# Recognition of a Haem-NO-Binding Protein by a Helical Minibinder

The target is a Haem-NO-binding protein from Flavobacteriaceae, possibly a single domain of it.

Target sequence: MLSLLSHLSKKTTISIDDLLLVYSEHFFDVLVNSYPELIKQYKDPIDMLASIESHIHVEVQKIYPDAELPTFQIQNKTKNSLTMIYKSSRAMYYFGLGLMNKTFEHFNSSAEIIMEKLKEDGTEVKFIITKN

Starting binder sequence: QEDEEELREAIEEAEEIAEEAEEEVRKQGRPSAKARLLAKMIRLTDKYAKKSSNPKVLFALFYTLLQALQSL

Modelled complex:
Amino acid sequence: MLSLLSHLSKKTTISIDDLLLVYSEHFFDVLVNSYPELIKQYKDPIDMLASIESHIHVEVQKIYPDAELPTFQIQNKTKNSLTMIYKSSRAMYYFGLGLMNKTFEHFNSSAEIIMEKLKEDGTEVKFIITKN
Amino acid sequence: QEDEEELREAIEEAEEIAEEAEEEVRKQGRPSAKARLLAKMIRLTDKYAKKSSNPKVLFALFYTLLQALQSL
């Protein structure tokens, strides 16, 4: 995403959300190339979104047993929709958004993604995802 | 083991990048410092994705760099 980096370098203000979004989208590409078996096990973007961050969490905890990582709590899942509560102590929900964007892109699919802050500091965000 | 040494090296590089960025942002406060941090994070992730067959290295980098972003 070299062109995106060039665009960001021209802005007068760069937020942490910008960094999280760009890095998450790049990290997804790295996972696909380095961990194809993790990604290929999923045949549907909804199923993948429901499981992928939990898998990342487990792998990090093998290295850092006391790691404090963001979590998704599934509230509702159907064939075409997913509602999750994203909890993170430092409001990292734009990282979650980046992974979601890339997941649907990976499946040549699209979705409407709505983010509702349940707390104004962004530490709890409700993601309402509707596959088109 | 060789994997453990590579993991340690990757984490050390990530921590160095984080420290440089915090100092640069603190001293100058410029948006370009954040863009440079992001570029270094991407380059480091790509470096170890190509260099290492051990996925633990990528996940350790991921966690360390995210912690660094949270500190800005």
């Amino acid at each position: 995403m070299l062109s995106l980096l060039s665009h960001l370098s021209k802005k007068t203000t760069i937020s942490i959300d910008d960094l999280l979004l760009v890095y998450s989208e790049h990290f997804f590409d790295v996972l696909v190339n380095s961990y194809p078996e993790l990604i290929k096990q999923y045949k549907d973007p909804i199923d993948m979104l429901a499981s992928i961050e939990s898998h990342i969490h487990v792998e990090v905890q093998k290295i850092y047993p006391d790691a404090e990582l963001p979590t998704f709590q599934i509230q509702n899942k159907t064939k075409n929709s997913l509602t999750m509560i994203y909890k993170s102590s430092r409001a990292m929900y734009y990282f979650g958004l980046g992974l979601m964007n890339k997941t649907f892109e990976h499946f040549n699919s699209s979705a409407e993604i709505i983010m509702e802050k349940l707390k104004e500091d962004g530490t709890e965000v409700k993601f309402i995802i509707t596959k088109n | 083991q060789e994997d453990e040494e590579e993991l340690r090296e990757a984490i050390e590089e990530a921590e160095e990048i984080a420290e440089e960025a915090e100092e640069e942002v603190r001293k100058q406060g410029r948006p370009s410092a954040k863009a440079r941090l992001l570029a270094k994070m991407i380059r480091l992730t790509d470096k170890y994705a190509k260099k290492s067959s051990n996925p633990k290295v990528l996940f350790a980098l991921f966690y360390t760099l995210l912690q660094a972003l949270q500190s800005l």

Nothing here was measured at the bench: the structures and the effects of the edits alike are the output of a structure prediction model.

## Trial 1: glutamate in place of Lys34, aspartate in place of Phe59

The way I see it, glutamate in place of Lys34 with aspartate in place of Phe59 was a heavy predicted loss for binding, and the starting design remained the working design. Lys34, on the binder's second helix, had hydrogen-bonded to the backbone of the target's Ile14 and rested on its Leu19. Phe59, on the third helix, had packed against the target's Leu31, Ile56 and Glu59. Neither new side chain was placed reliably. A likely reason is that aspartate put charge where an aromatic ring had met largely nonpolar surface.

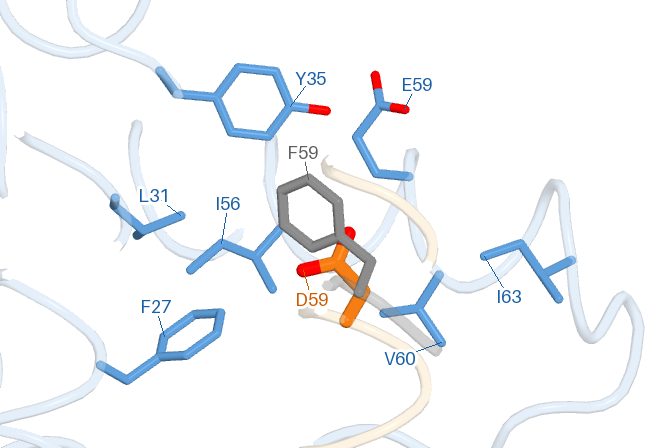
Close-up of aspartate in place of Phe59, the variant laid onto the earlier design's pose: old side chain gray, new one orange, and the target's Phe27, Leu31, Tyr35, Ile56, Glu59, Val60 and Ile63 blue. In every panel, a dashed line is a polar contact in that particular model; the discussion ignores those that don't recur across predictions.

## Trial 2: phenylalanine in place of Leu38, tyrosine in place of Ile42

With phenylalanine in place of Leu38 and tyrosine in place of Ile42, recognition of the target was predicted to deteriorate, so the working design stood. Both positions lie on helix 2. Phe38 kept Leu38's contacts with the target's Leu19, Val22 and Tyr23 but lost Leu5. Tyr42 exchanged Leu5 for Met1 and added a hydrogen bond to His26. Elsewhere, the binder's Lys34 lost its contacts with the target's Ile14 and Leu19. Perhaps the larger rings fitted less well and disturbed their neighbor.

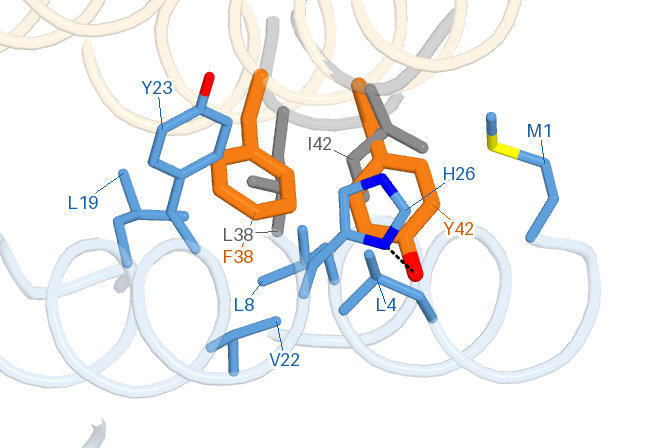
Close-up of phenylalanine in place of Leu38 and tyrosine in place of Ile42, with the target's Met1, Leu4, Leu8, Leu19, Val22, Tyr23 and His26.

## Trial 3: tyrosine in place of Leu38, isoleucine in place of Leu69

The change to tyrosine in place of Leu38 and isoleucine in place of Leu69 hurt predicted binding badly, and it was not carried forward. Leu38 had sat among the target's Leu5, Leu19, Val22 and Tyr23; Leu69, in the binder's C-terminal loop, had also touched Leu19. The model gave no dependable position for either replacement, so the contacts cannot explain the result. Tyrosine's bulk and polar hydroxyl may have suited this nonpolar patch poorly.

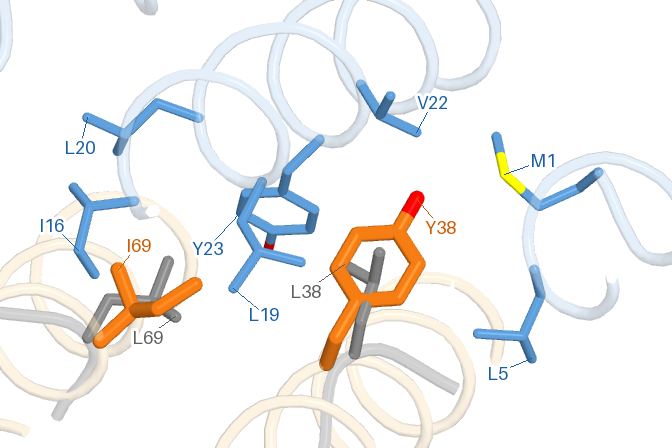
Close-up of tyrosine in place of Leu38 and isoleucine in place of Leu69, with the target's Met1, Leu5, Ile16, Leu19, Leu20, Val22 and Tyr23.

## Trial 4: alanine in place of Lys56, lysine in place of Gln67

The verdict on alanine in place of Lys56 with lysine in place of Gln67 was improved binding, as predicted, and the pair entered the working design. Both sit on helix 3. Lys56 had packed on the target's Ile63; Ala56 instead met Glu59 and Val60. Gln67 had only grazed Arg90, whereas Lys67 packed on it despite the like charge. The binder's Glu4 and Leu7 also gained contacts, with the target's Ile63 and Tyr64 respectively. Possibly the small alanine allowed a closer approach, though the two edits were not separated.

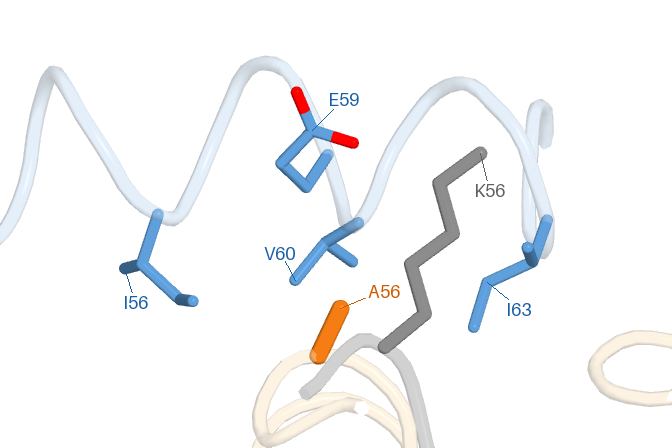
Close-up of alanine in place of Lys56, the old binder laid onto the new pose, with the target's Ile56, Glu59, Val60 and Ile63.

## Trial 5: glutamine in place of Met41, alanine in place of Tyr63

As I read it, glutamine in place of Met41 with alanine in place of Tyr63 was a severe predicted loss for binding; the working design was kept. Met41, on helix 2, had packed on the target's Tyr23. Tyr63, on helix 3, had hydrogen-bonded to His57 and packed on Leu69 and Pro70. Neither replacement had a trustworthy position. Alanine is too small to replace the tyrosine's broad ring, which may account for part of the loss.

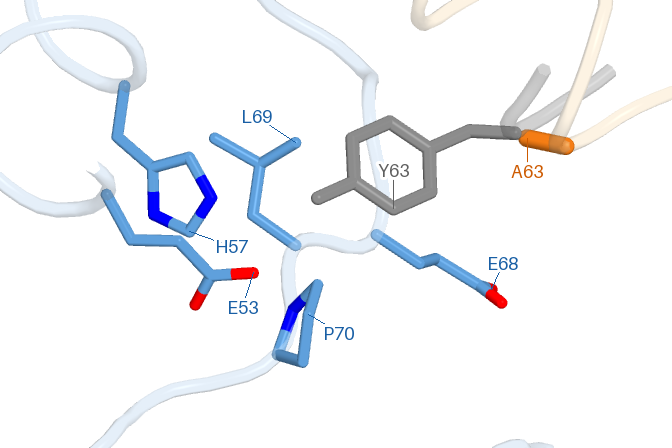
Close-up of alanine in place of Tyr63, the variant laid onto the earlier design's pose, with the target's Glu53, His57, Glu68, Leu69 and Pro70.

## Trial 6: serine in place of Asp46, tyrosine in place of Phe59

With serine in place of Asp46 and tyrosine in place of Phe59, recognition of the target was predicted to deteriorate sharply, and the working design did not change. Asp46, on helix 2, had hydrogen-bonded to the target's His26; Ser46 hardly reached it. Tyr59 retained Phe59's contacts with Phe27, Leu31 and Ile56. New contacts elsewhere included a salt bridge from the binder's Lys67 to the target's Glu68. The lost His26 bond is the clearest possible reason, but the tyrosine may have contributed.

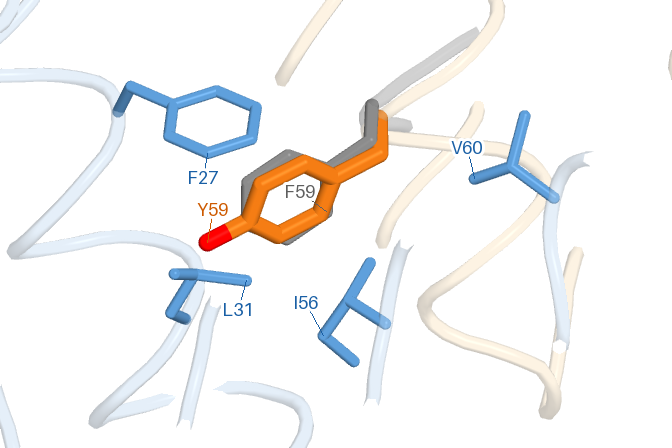
Close-up of tyrosine in place of Phe59, with the target's Phe27, Leu31, Ile56 and Val60.

## Trial 7: aspartate in place of Pro31, valine in place of Ala60

The change to aspartate in place of Pro31 and valine in place of Ala60 helped predicted binding, and both edits were carried forward. Pro31, at the start of helix 2, had packed on the target's Thr12; Asp31 made only light contact with Thr12, Thr13 and Ile14. On helix 3, Val60 still packed on Tyr64, as Ala60 had. Valine's larger nonpolar surface may suit that aromatic neighbor, but the pair leaves the credit undivided.

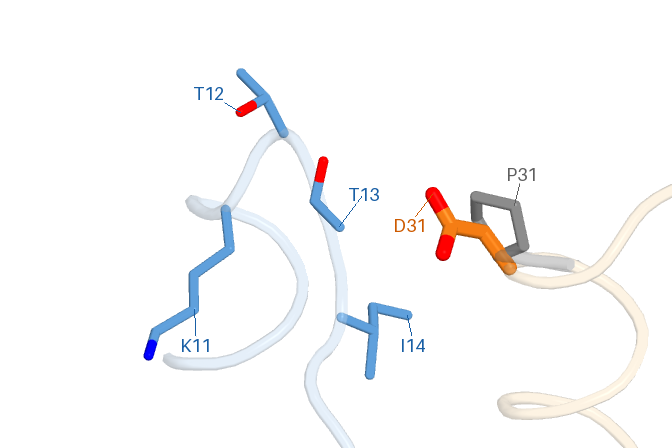
Close-up of aspartate in place of Pro31, with the target's Lys11, Thr12, Thr13 and Ile14.

## Trial 8: alanine in place of Leu7, methionine in place of Leu66

The verdict on alanine in place of Leu7 with methionine in place of Leu66 was greatly improved binding, by prediction, and the pair joined the working design. On helix 1, Ala7 kept Leu7's contact with the target's Ile63 but gave up Tyr64. On helix 3, Met66 kept Arg90 and Met92 and added Leu20. The binder's Met41 also gained Leu19. Methionine's longer, flexible chain may explain the added reach, although alanine's share is unknown.

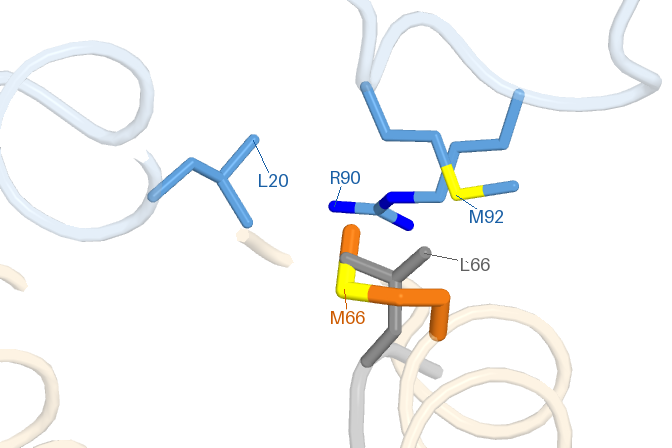
Close-up of methionine in place of Leu66, with the target's Leu20, Arg90 and Met92.

## Trial 9: valine in place of Ile11, lysine in place of Ile42

To my eye, valine in place of Ile11 with lysine in place of Ile42 was a predicted loss for binding, and the working design stood. Val11, on helix 1, still packed on the target's Tyr64, and Lys42, on helix 2, still packed on His26. Elsewhere, the binder's Thr45 lost Tyr23, and Phe62 lost Leu20 and Met92. Replacing a nonpolar side chain with a charged one at position 42 may have weakened the packing.

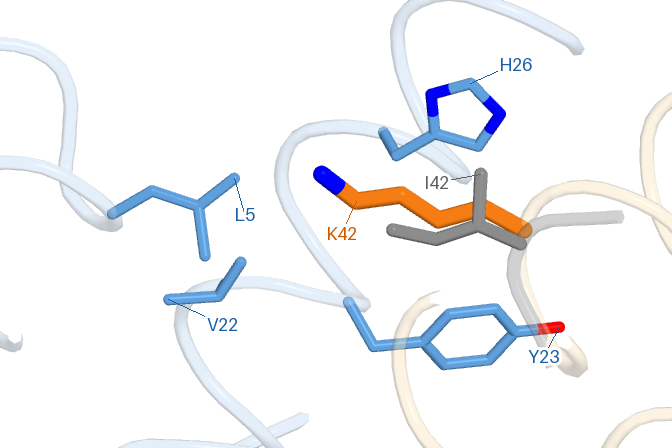
Close-up of lysine in place of Ile42, with the target's Leu5, Val22, Tyr23 and His26.

## Trial 10: leucine in place of Ala35, alanine in place of Phe62

With leucine in place of Ala35 and alanine in place of Phe62, recognition of the target was predicted to continue about as before, and the working design was retained. Ala35, on helix 2, had no steady target contact; Leu35 packed on Ile14. On helix 3, Phe62 had met the target's Leu20, Tyr23, Met92 and Phe95, while Ala62 touched only Tyr23 and Phe27. The new leucine contact may have offset the lost ring, but the pair cannot show this.

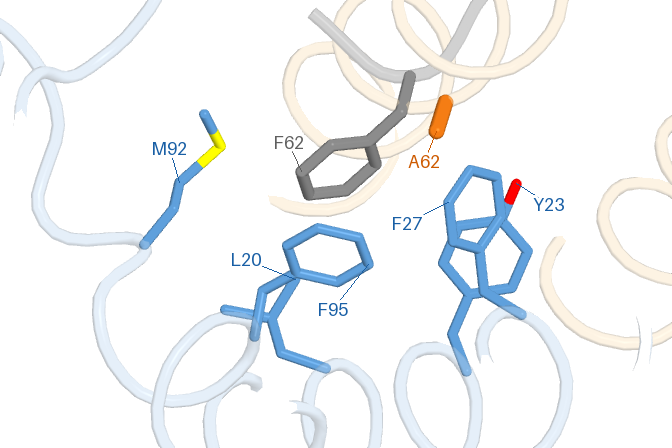
Close-up of alanine in place of Phe62, with the target's Leu20, Tyr23, Phe27, Met92 and Phe95.

## Trial 11: alanine in place of Arg36, valine in place of Leu58

The change to alanine in place of Arg36 and valine in place of Leu58 hurt predicted binding, and neither edit was kept. Position 36, on helix 2, had no steady target contact before or after. On helix 3, Val58 preserved Leu58's contacts with the target's Phe27 and Tyr35. Farther off, Phe62 lost Leu20, Met66 lost Arg90, and Leu69 lost its backbone hydrogen bond to Arg90. Valine's smaller side chain may have filled its site less fully.

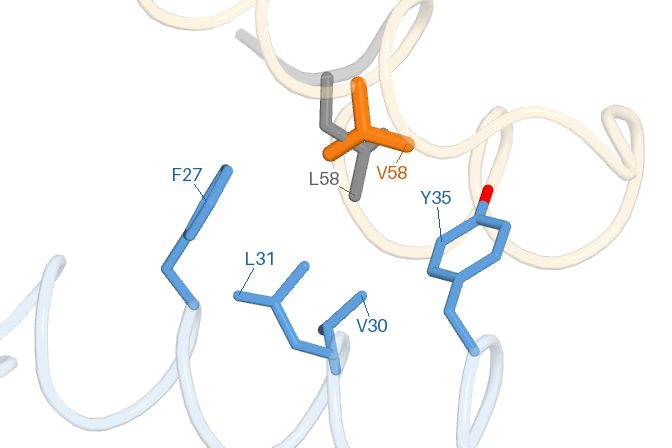
Close-up of valine in place of Leu58, in the trial with alanine at position 36, with the target's Phe27, Val30, Leu31 and Tyr35.

## Trial 12: lysine in place of Ile42, valine in place of Leu58

The verdict on lysine in place of Ile42 with valine in place of Leu58 was reduced binding, as modelled, so the working design stayed. Lys42 still met the target's His26, and Val58 still met Phe27 and Tyr35. The binder's Ala49 even gained Tyr35, and Ala56 gained Ile63. The contacts therefore do not explain the decline; poorer nonpolar packing is only a possibility.

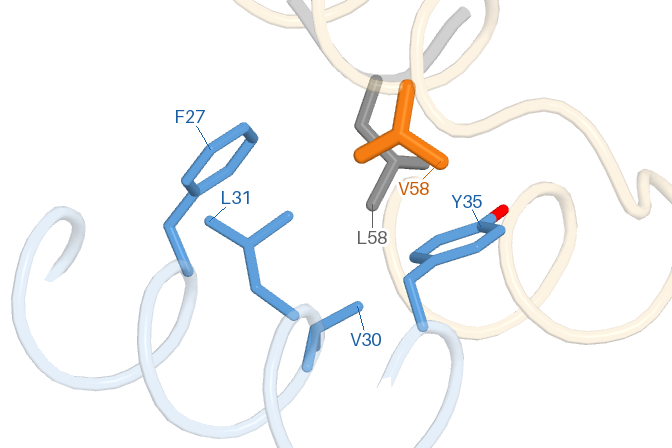
Close-up of valine in place of Leu58, in the trial with lysine at position 42, with the target's Phe27, Val30, Leu31 and Tyr35.

## Trial 13: leucine in place of Glu6, alanine in place of Ser71

On my reading, leucine in place of Glu6 with alanine in place of Ser71 was a predicted loss for binding, and it was set aside. Position 6, on helix 1, and position 71, in the terminal loop, made no steady target contact in either version. Elsewhere, Thr45 lost the target's Tyr23, Tyr63 lost Met92, and Lys67 lost its salt bridge with Glu68, while a few other contacts appeared. Why such distant edits should have these effects is unclear.

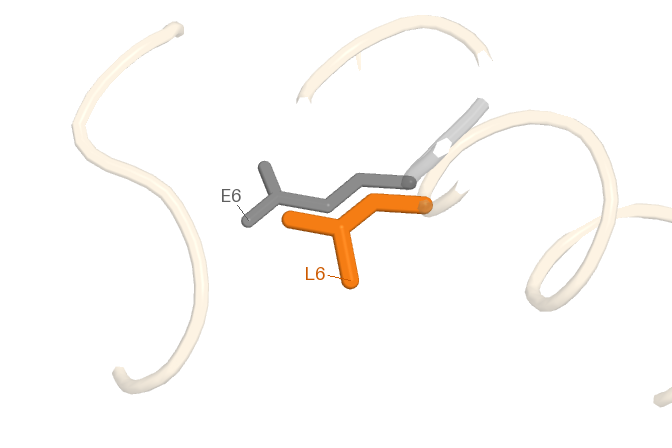
Close-up of leucine in place of Glu6, with no target residue close enough to be drawn.

## Trial 14: valine in place of Ile11, leucine in place of Ala35

With valine in place of Ile11 and leucine in place of Ala35, recognition of the target was predicted to deteriorate, leaving the working design in place. Val11 kept the contact with the target's Tyr64, and Leu35 gained Ile14. Yet Thr45 lost Tyr23, and Phe62 exchanged Leu20 and Met92 for Phe27. The added leucine contact evidently did not compensate in the model; the smaller valine may have packed less fully.

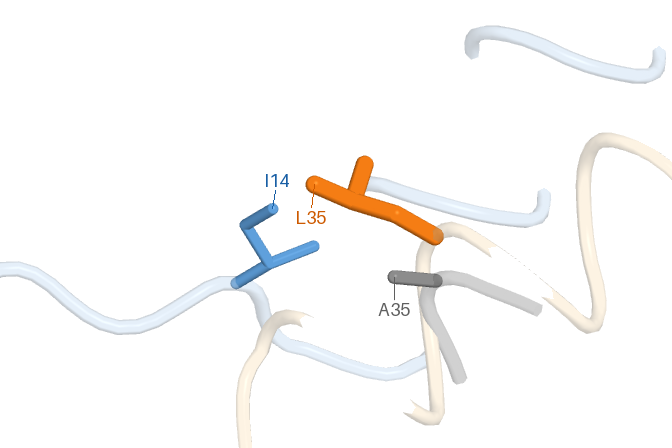
Close-up of leucine in place of Ala35, with the target's Ile14.

## Trial 15: tyrosine in place of Asp31, methionine in place of Leu58

The change to tyrosine in place of Asp31 and methionine in place of Leu58 hurt predicted binding severely, and the working design was kept. Asp31 had packed on the target's Thr13. Tyr31 spread over Leu8 through Ile14, apart from Lys10, and hydrogen-bonded to the backbone of Leu8 and Ser9. Met58 kept Phe27 and Tyr35. Meanwhile, Lys34 lost Leu19, and Phe62 lost Leu20 and Met92. The bulky tyrosine may have gained its contacts at the expense of others.

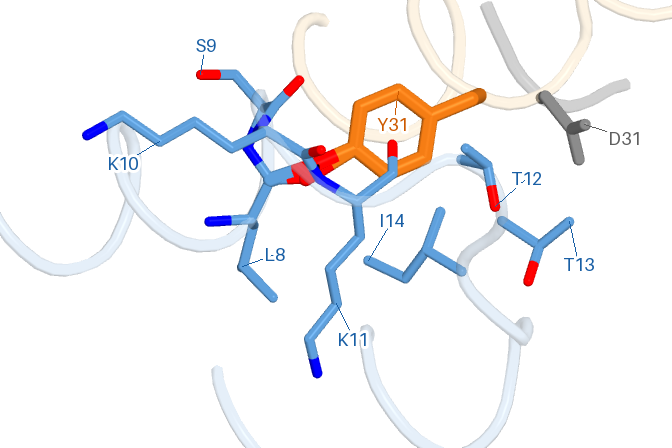
Close-up of tyrosine in place of Asp31, with the target's Leu8, Ser9, Lys10, Lys11, Thr12, Thr13 and Ile14.

## Trial 16: asparagine in place of Ala7, leucine in place of Ala49

The verdict on asparagine in place of Ala7 with leucine in place of Ala49 was much reduced binding, by prediction, and neither edit was adopted. Ala7 had packed on the target's Ile63. Ala49, on helix 2, had come only lightly near Val30, Ser34 and Tyr35. Neither new residue could be placed with confidence. Polar asparagine is a poorer partner for isoleucine, which may be part of the reason.

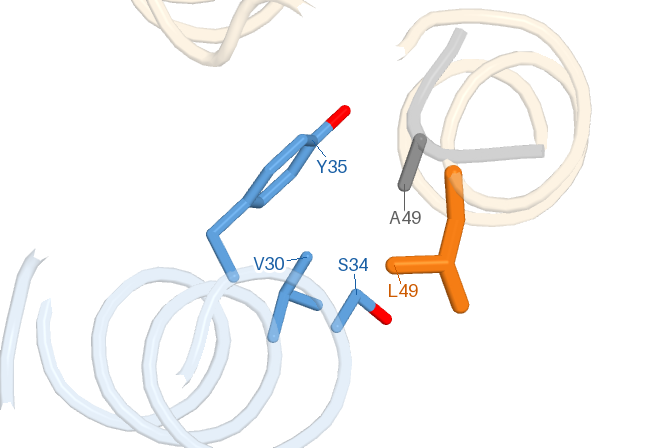
Close-up of leucine in place of Ala49, with the target's Val30, Ser34 and Tyr35.

## Trial 17: glutamate in place of Lys34, phenylalanine in place of Tyr63

In my view, glutamate in place of Lys34 with phenylalanine in place of Tyr63 was a predicted loss for binding, and the working design stood. Lys34 had hydrogen-bonded to the backbone of the target's Ile14 and packed on Ile14 and Leu19. Glu34 lost that bond and Leu19, touching Ile14 and Ser15 instead. Phe63 kept Tyr63's contacts with Leu69, Pro70 and Met92. The reversed charge at position 34 is the likelier cause, though the pair was not separated.

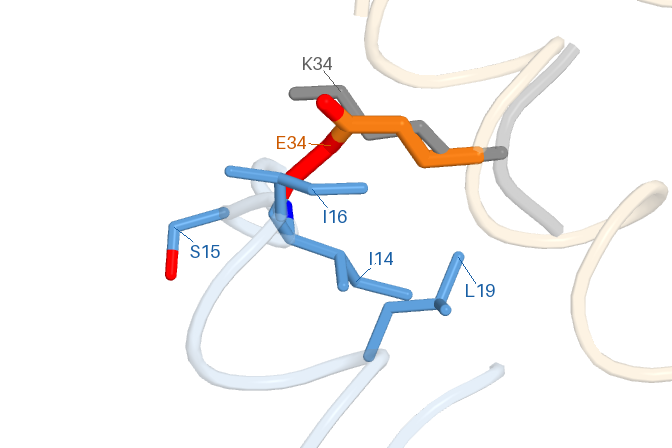
Close-up of glutamate in place of Lys34, with the target's Ile14, Ser15, Ile16 and Leu19.

## The final design

The best design overall was the one reached in trial 8, predicted to be far better than the start. It carries Ala7, Asp31, Ala56, Val60, Met66 and Lys67.

Final binder sequence: QEDEEEAREAIEEAEEIAEEAEEEVRKQGRDSAKARLLAKMIRLTDKYAKKSSNPAVLFVLFYTLMKALQSL

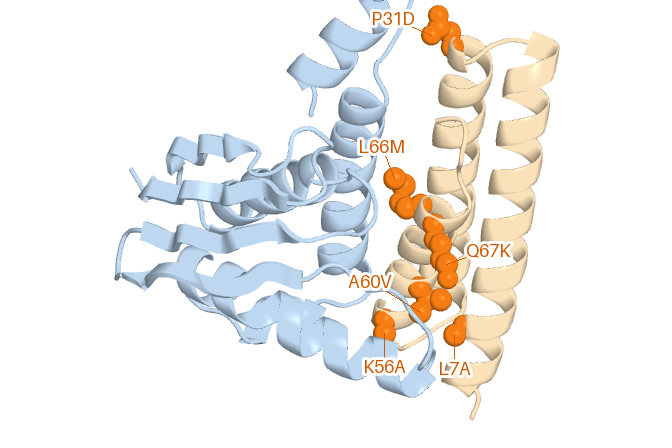
The whole final complex, target pale blue and binder pale orange, with the side chains that differ from the start as orange spheres.

## What this target wants from a binder

The predictions favor a nonpolar core with a few well-placed polar contacts. On helix 2, leucine at position 38 suits the target's Leu19, Val22 and Tyr23; both aromatic replacements fared worse, though always with a second edit. Isoleucine at 42 is likewise favored over tyrosine or lysine. Lys34, which bonds to the backbone of Ile14, should stay: glutamate accompanied a loss both times. Asp46, facing His26, also appears worth keeping.

On helix 3, phenylalanine at 59 and leucine at 58 are favored within their nonpolar surroundings, and Tyr63 over alanine or phenylalanine. Ala56, Val60 and Met66 each arrived in an improving pair, so their separate value is unproven. The case for Phe62 is weaker, since alanine there, alongside Leu35, changed little.

What to avoid is charge in the nonpolar core and bulk added for its own sake. Tyr31 made many contacts in a much poorer design, and Leu35 gained one without a predicted benefit. Even edits away from the interface, as at positions 6 and 71, may carry a cost that contacts do not explain.